Client: The target is a Nucleotide modification associated domain-containing protein from Solibacillus.

Target sequence: MQINPMRIQEQTDDLAQLLAKKNADYGNSFEEQFNEYGLTCVLIRLDDKLRRLKNLNKNEAQVNESIADTLQDIAGYAILASILTENENR

Starting nanobody, numbered sequentially: QVQLQESGGGLVQAGGSLRLSCAASAALSDDSMMGWYRQAPGKERAAAAAASSGGRTIAADSVKGRFTISRDNAKNTVYLQMNSLKPEDTAVYYCAASDGSYFGTKYWGQGTQVTVSS

Consultant: All structures and binding outcomes here are predictions from modeled complexes, not measurements.

Client: Is Tyr102Phe/Phe103Leu expected to increase affinity?

Consultant: No; little change is expected, so the starting design remains the reference. In CDR3, position 102 loses its backbone hydrogen bond to target Tyr77. Leu103 trades packing on target Leu19, Lys22 and Leu80 for a backbone bond to target Arg45, which may compensate.

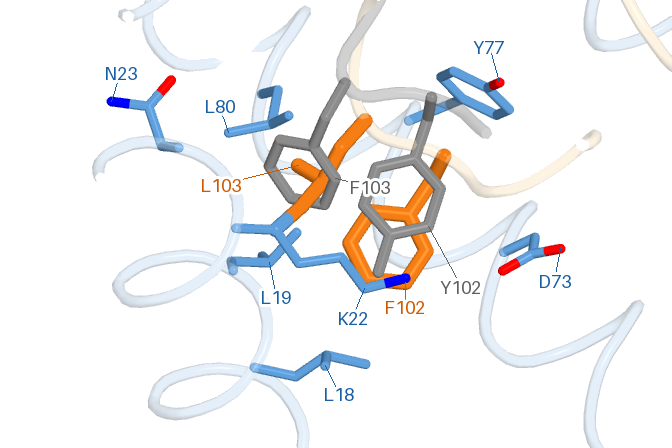
Tyr102Phe/Phe103Leu near target Leu19, Lys22 and Tyr77, with old side chains gray, new ones orange and target residues blue. Throughout, dashed lines are the polar contacts of just the one model drawn; the discussion ignores those that don't recur across predictions.

Client: What's the binding outcome of Ser52Gln/Phe103Glu?

Consultant: No meaningful shift is predicted, and the reference stands. Gln52 in CDR2 packs against target Asp48. Glu103 forms a salt bridge with target Lys22 and touches target Tyr26, perhaps offsetting the lost hydrophobic contacts.

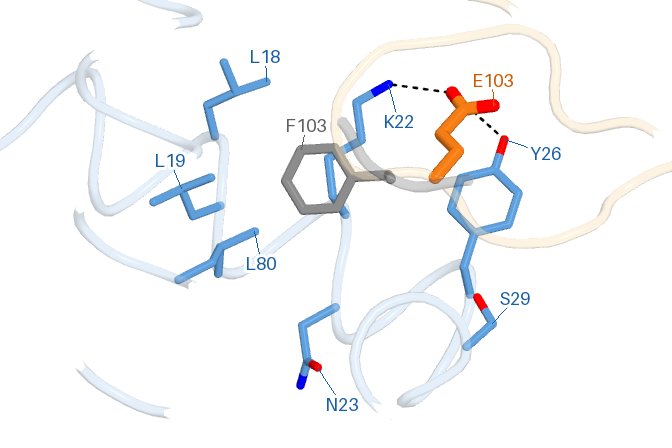
Phe103Glu near target Lys22 and Tyr26.

Client: Does Ser101Arg/Gly104Phe make the binder stickier?

Consultant: Yes, much stickier in the model, and it becomes the reference. Ser101 has no lasting contact, whereas Arg101 pairs with target Asp73, despite nearby target Lys22. Phe104 packs on target Ser29 and Gln33, which glycine only grazes. Both plausibly help, though the pose also shifts.

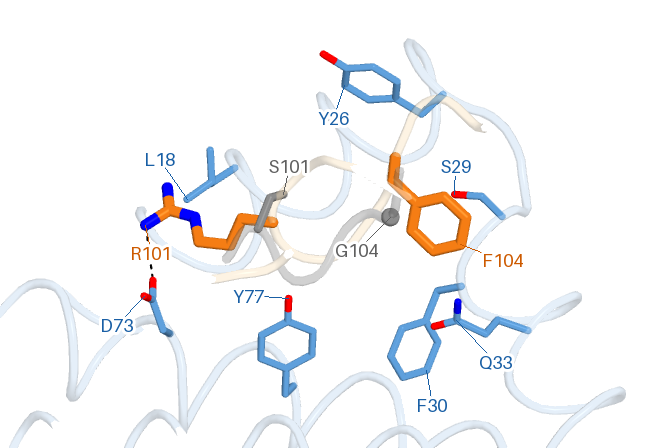
Ser101Arg/Gly104Phe near target Ser29, Gln33 and Asp73.

Client: Give me a call on Gly54Ser/Tyr102Lys/Phe103Tyr: keep, cut, or indifferent?

Consultant: Cut; predicted binding worsens sharply. The reference's Tyr102 lies against target Leu18, Leu19, Tyr77 and Leu80. Lysine loses that packing and brings positive charge near target Lys22, a likely cost. In the shifted pose, Tyr103 takes over part of that surface and Ser54 hydrogen-bonds to target Asp48, apparently without compensating.

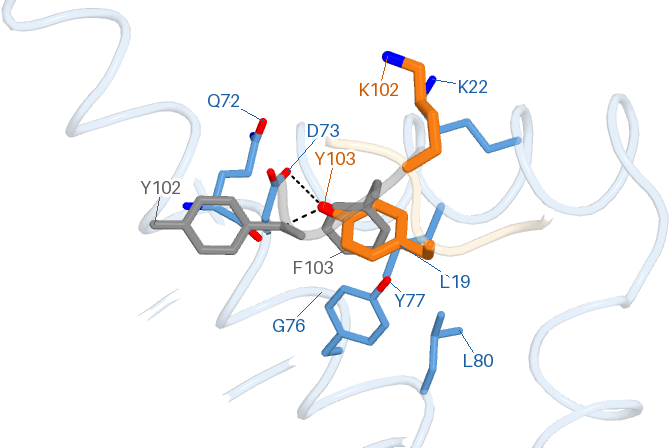
Tyr102Lys/Phe103Tyr near target Lys22, Asp73 and Tyr77, with the old binder laid onto the new pose.

Client: Is Ser98Gly/Tyr102Trp an upgrade over the reference?

Consultant: No, it's a predicted downgrade. Gly98 loses a faint contact with target Gln33. Trp102 reaches target Leu15 but lacks tyrosine's backbone bond to target Tyr77, and binder Arg101 stops packing on target Asp73. The bigger ring may unsettle the loop, or glycine may loosen it.

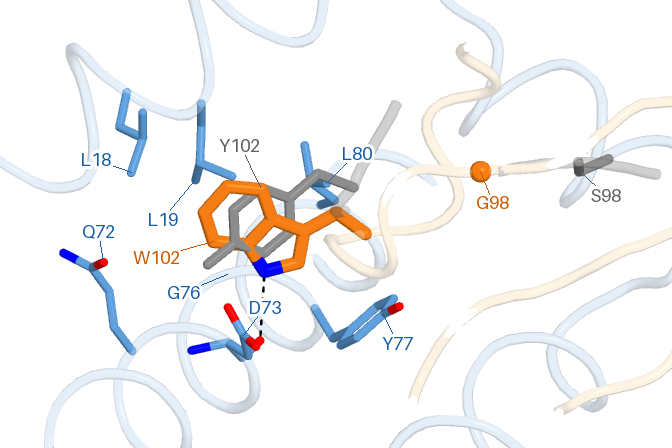
Ser98Gly/Tyr102Trp near target Leu19, Asp73 and Tyr77.

Client: Is Ser98Glu/Thr105Tyr expected to increase affinity?

Consultant: Yes, an increase is expected, making this the reference. Thr105 only brushes target Tyr26, while Tyr105 packs on and hydrogen-bonds with target Ser29 and Gln33. Glu98 makes just a light contact with target Tyr77, so tyrosine seems the likelier contributor, though the pose moves again.

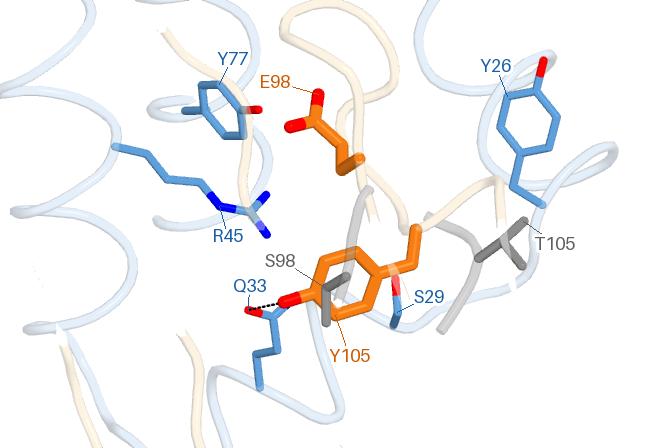
Ser98Glu/Thr105Tyr near target Ser29, Gln33 and Tyr77.

Client: What's the binding outcome of Gly54Ser/Ile58Val/Tyr102Gly?

Consultant: A predicted improvement, and all these changes carry forward. Ser54 adds a hydrogen bond to target Asp48, and Val58 preserves packing on target Tyr37 and Thr40. Gly102 swaps ring contacts with target Lys22 and Tyr26 for a backbone bond to that lysine. Glycine may let the loop settle, since binder Asp99 and Phe103 now also engage target Lys22.

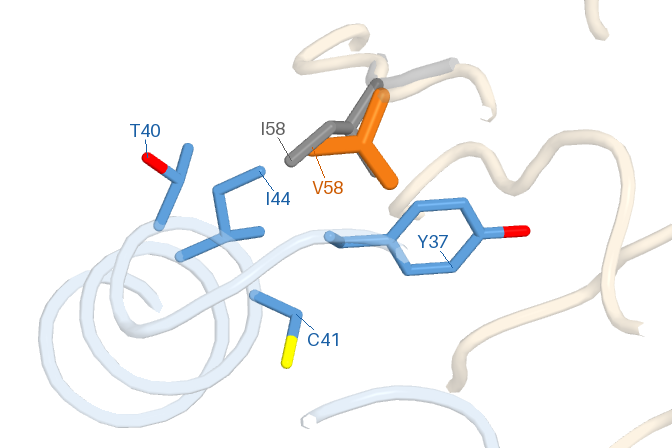
Ile58Val near target Tyr37 and Thr40.

Client: Does Met33Phe/Phe104Gly make the binder stickier?

Consultant: No, it's modeled as less sticky. The reference's Phe104 now rests against target Lys22, Asn23, Tyr26, Phe30 and Leu80, and glycine leaves that largely hydrophobic patch uncovered. This probably outweighs the contact that Phe33, in CDR1, adds with target Ile44.

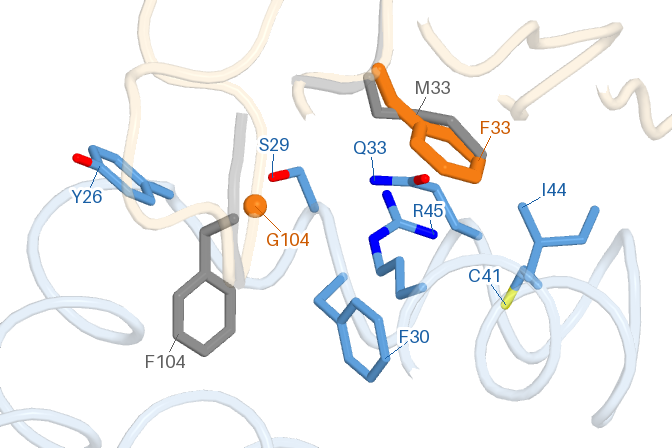
Met33Phe/Phe104Gly near target Tyr26, Phe30 and Ile44.

Client: Keep, cut, or indifferent on Glu98Asp/Phe103Leu?

Consultant: Cut; predicted binding worsens. The reference's Glu98 pairs with target Arg45 and hydrogen-bonds to target Tyr77; the shorter aspartate keeps only the salt bridge. Leu103 retains hydrophobic contacts but lets go of target Lys22 and Asp73, and loses its backbone bond to target Tyr77. Reach may matter at both positions.

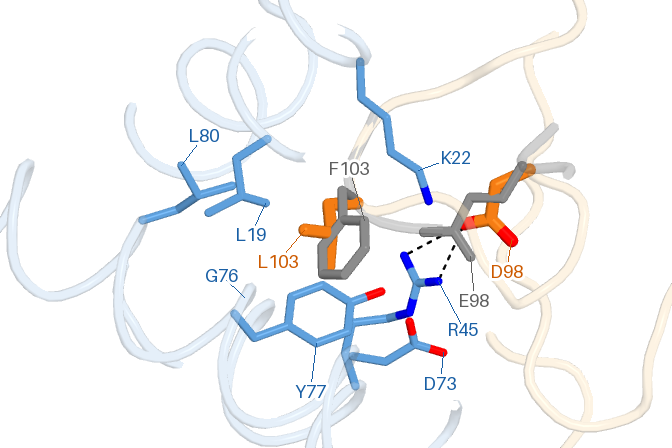
Glu98Asp/Phe103Leu near target Lys22, Arg45 and Tyr77.

Client: Is Arg56Thr/Phe104Trp an upgrade?

Consultant: No, it's a large predicted downgrade. Thr56 in CDR2 still touches target Ile44 but cannot replace arginine's salt bridge with target Asp47. Trp104 adds contacts, including a bond to the backbone of target Gly27, yet binder residues 98, 102 and 103 lose hydrogen bonds. Lost charge or added bulk could be responsible.

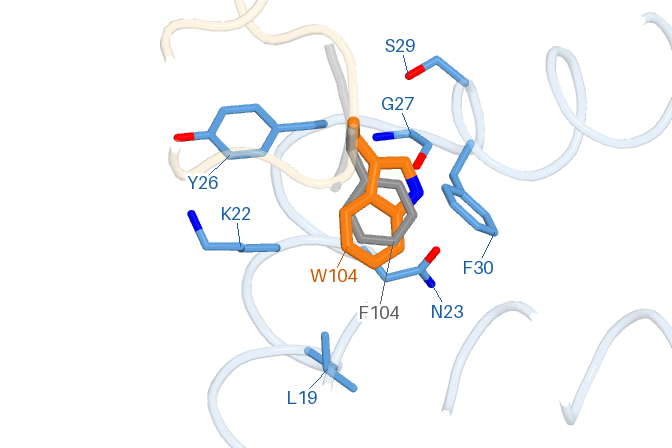
Phe104Trp near target Tyr26, Gly27 and Phe30.

Client: Is Arg101Asn/Lys106Trp expected to increase affinity?

Consultant: No; a large decrease is expected. Arg101 forms salt bridges with target Asp69 and Asp73 and hydrogen-bonds to target Gln72. Short, neutral asparagine offers only a backbone bond to target Lys22. Trp106 leaves target Tyr26 for Ser29 and Gln33, which seemingly cannot repay that loss.

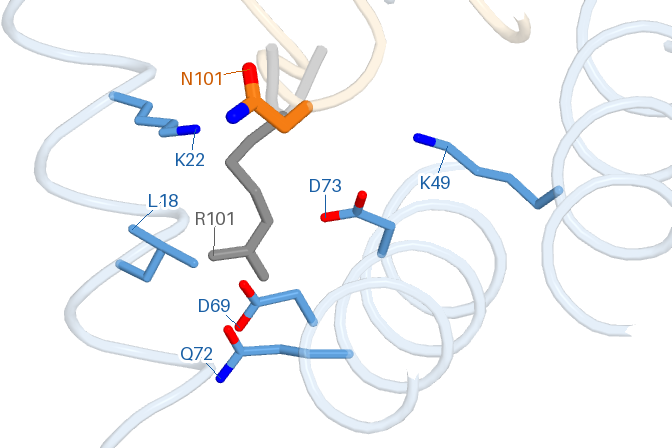
Arg101Asn near target Asp69, Gln72 and Asp73.

Client: What's the binding outcome of Glu98Arg/Gly102Val/Tyr105Gly?

Consultant: A steep predicted reduction. Reversing the charge at 98 exchanges target Arg45 for target Glu36 as its partner. Val102 moves from target Lys22 to Asp73 and Tyr77, while Gly105 abandons target Ser29 and Gln33. With the pose shifting too, no single cause can be isolated.

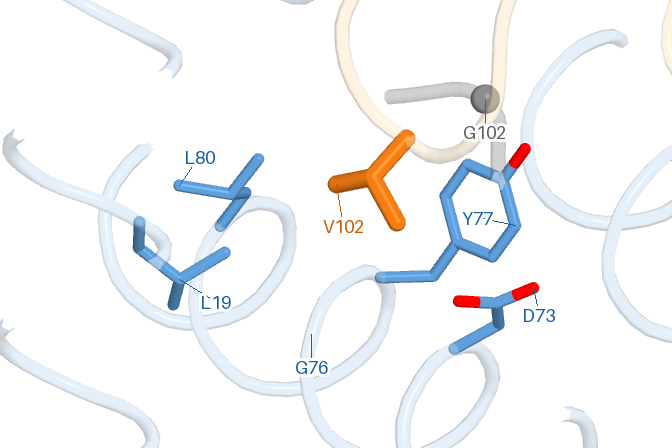
Gly102Val near target Asp73 and Tyr77.

Client: Does Ser54Gly/Tyr105Val make the binder stickier?

Consultant: No, less sticky by prediction. Gly54 has no hydroxyl to bond with target Asp48. Val105 holds on to target Ser29 but no longer reaches target Gln33. Both losses plausibly contribute.

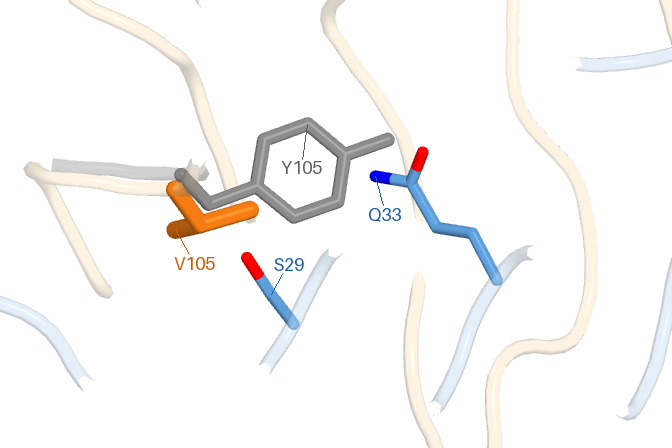
Tyr105Val near target Ser29 and Gln33.

Client: What's your call on Met33Val/Arg101Tyr/Phe103Tyr?

Consultant: Cut; computed binding worsens. Val33 maintains contact with target Arg45, and Tyr103 keeps its packing while gaining hydrogen bonds to target Gln72 and Asp73. Uncharged Tyr101, however, forfeits the salt bridges to target Asp69 and Asp73, probably the main cost.

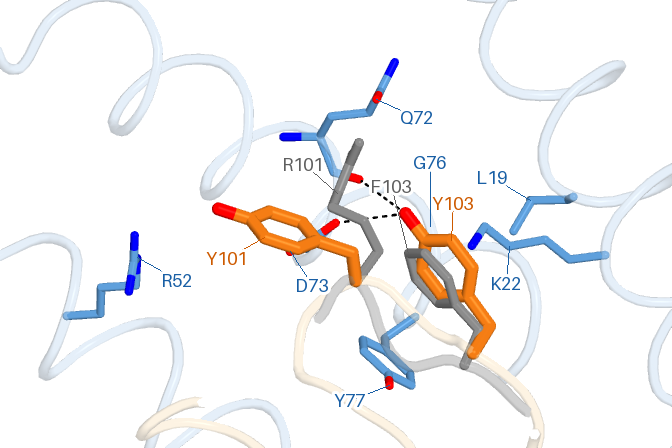
Arg101Tyr/Phe103Tyr near target Lys22, Gln72 and Asp73.

Client: Is Ser52Arg/Gly102Arg/Tyr105Phe an upgrade?

Consultant: No, it's a major downgrade in the model. Arg52 pairs with target Asp48 but sits near target Arg45. Arg102 approaches target Lys22, which loses its salt bridge with binder Asp99. Like-charge repulsion may hurt at both sites. Phe105 packs as before, but without a hydroxyl it drops the bond to target Gln33.

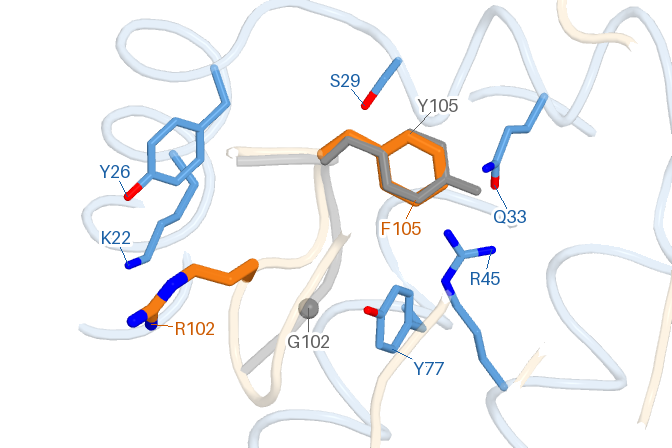
Gly102Arg/Tyr105Phe near target Lys22, Tyr26 and Gln33.

Client: Is Asp99Ala/Gly102His/Phe104Tyr expected to increase affinity?

Consultant: No; a large decrease is expected. Ala99 gives up the salt bridge to target Lys22, and His102 bonds through its backbone to target Tyr77 instead of that lysine. Tyr104 keeps most of its packing and adds a hydrogen bond to target Asn23, so releasing the lysine seems the likelier problem.

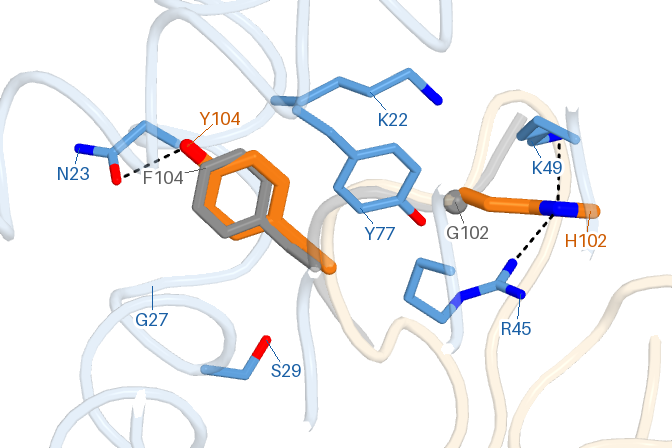
Gly102His/Phe104Tyr near target Lys22, Asn23 and Tyr77.

Client: What's the binding outcome of Asp99Glu/Arg101Thr?

Consultant: A predicted reduction. Glu99 keeps the charge yet loses contact with target Lys22, suggesting that length matters too. Thr101 hydrogen-bonds to target Asp73 but lacks arginine's charge and its reach to target Asp69 and Gln72.

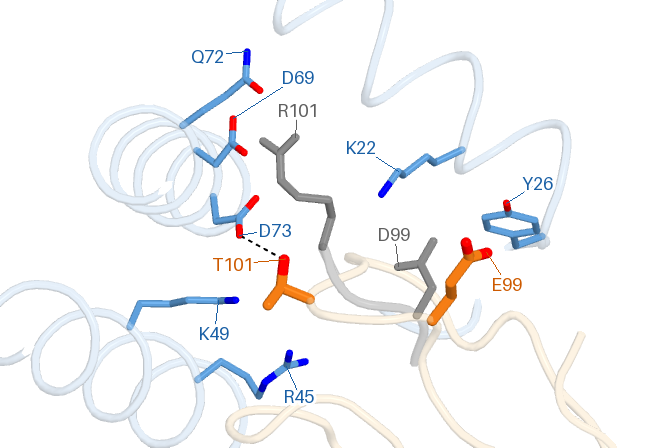
Asp99Glu/Arg101Thr near target Lys22, Asp69 and Asp73.

Client: Does Ala50Val/Tyr105Met make the binder stickier?

Consultant: No, far less sticky in the model. Val50 in CDR2 packs on target Tyr37 just as alanine does. Met105 keeps target Ser29 but loses Gln33, and binder Asp99 and Gly102 lose their bonds to target Lys22. These contacts don't fully explain so large a drop.

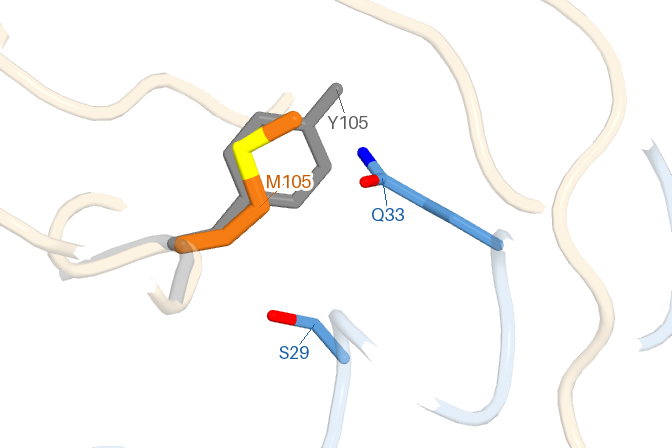
Tyr105Met near target Ser29 and Gln33.

Client: Which design comes out best?

Consultant: The variant carrying Gly54Ser/Ile58Val/Ser98Glu/Ser101Arg/Tyr102Gly/Gly104Phe/Thr105Tyr. It is predicted to bind far better than the starting design, with a confidently modeled interface.

Final sequence: QVQLQESGGGLVQAGGSLRLSCAASAALSDDSMMGWYRQAPGKERAAAAAASSSGRTVAADSVKGRFTISRDNAKNTVYLQMNSLKPEDTAVYYCAAEDGRGFFYKYWGQGTQVTVSS

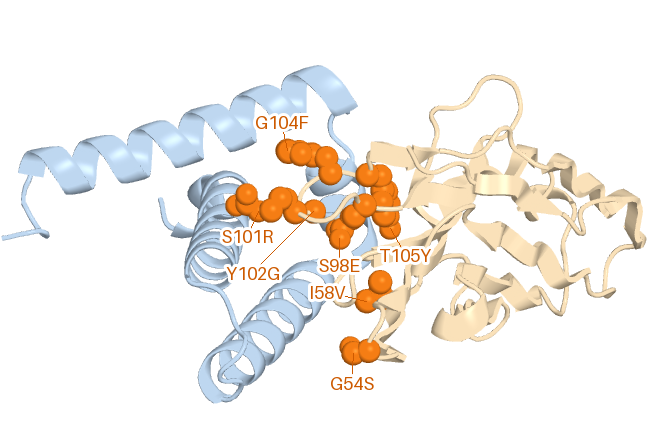
The whole final complex, with the target pale blue, the binder pale orange and side chains that differ from the start as orange spheres.

Client: What does this target want from a binder?

Consultant: Every variant combines changes, so individual roles are inferred. The predictions favor a CDR3 with well-placed charges: Glu98 for target Arg45 and Tyr77, Asp99 for target Lys22, and Arg101 for target Asp69 and Asp73. They also favor flexible Gly102 followed by aromatic rings: Phe103 against target Leu19, Tyr77 and Leu80, Phe104 against target Tyr26 and Phe30, and Tyr105 packing on and hydrogen-bonding to target Gln33.

In CDR2, the favored design has a hydroxyl at 54 for target Asp48, arginine at 56 for target Asp47, and small hydrophobic residues at 50 and 58 against target Tyr37. CDR1's Asp30 and Asp31 pair with target Arg52 and Lys49, while the binder's framework Tyr37 and Arg45 hold target Glu32.

The predictions argue against positive charge at 102, neutral replacements for Arg101, and shrinking the rings at 103 to 105 once the loop adopts this pose. Tryptophan's extra contacts bring no predicted gain in any variant containing it.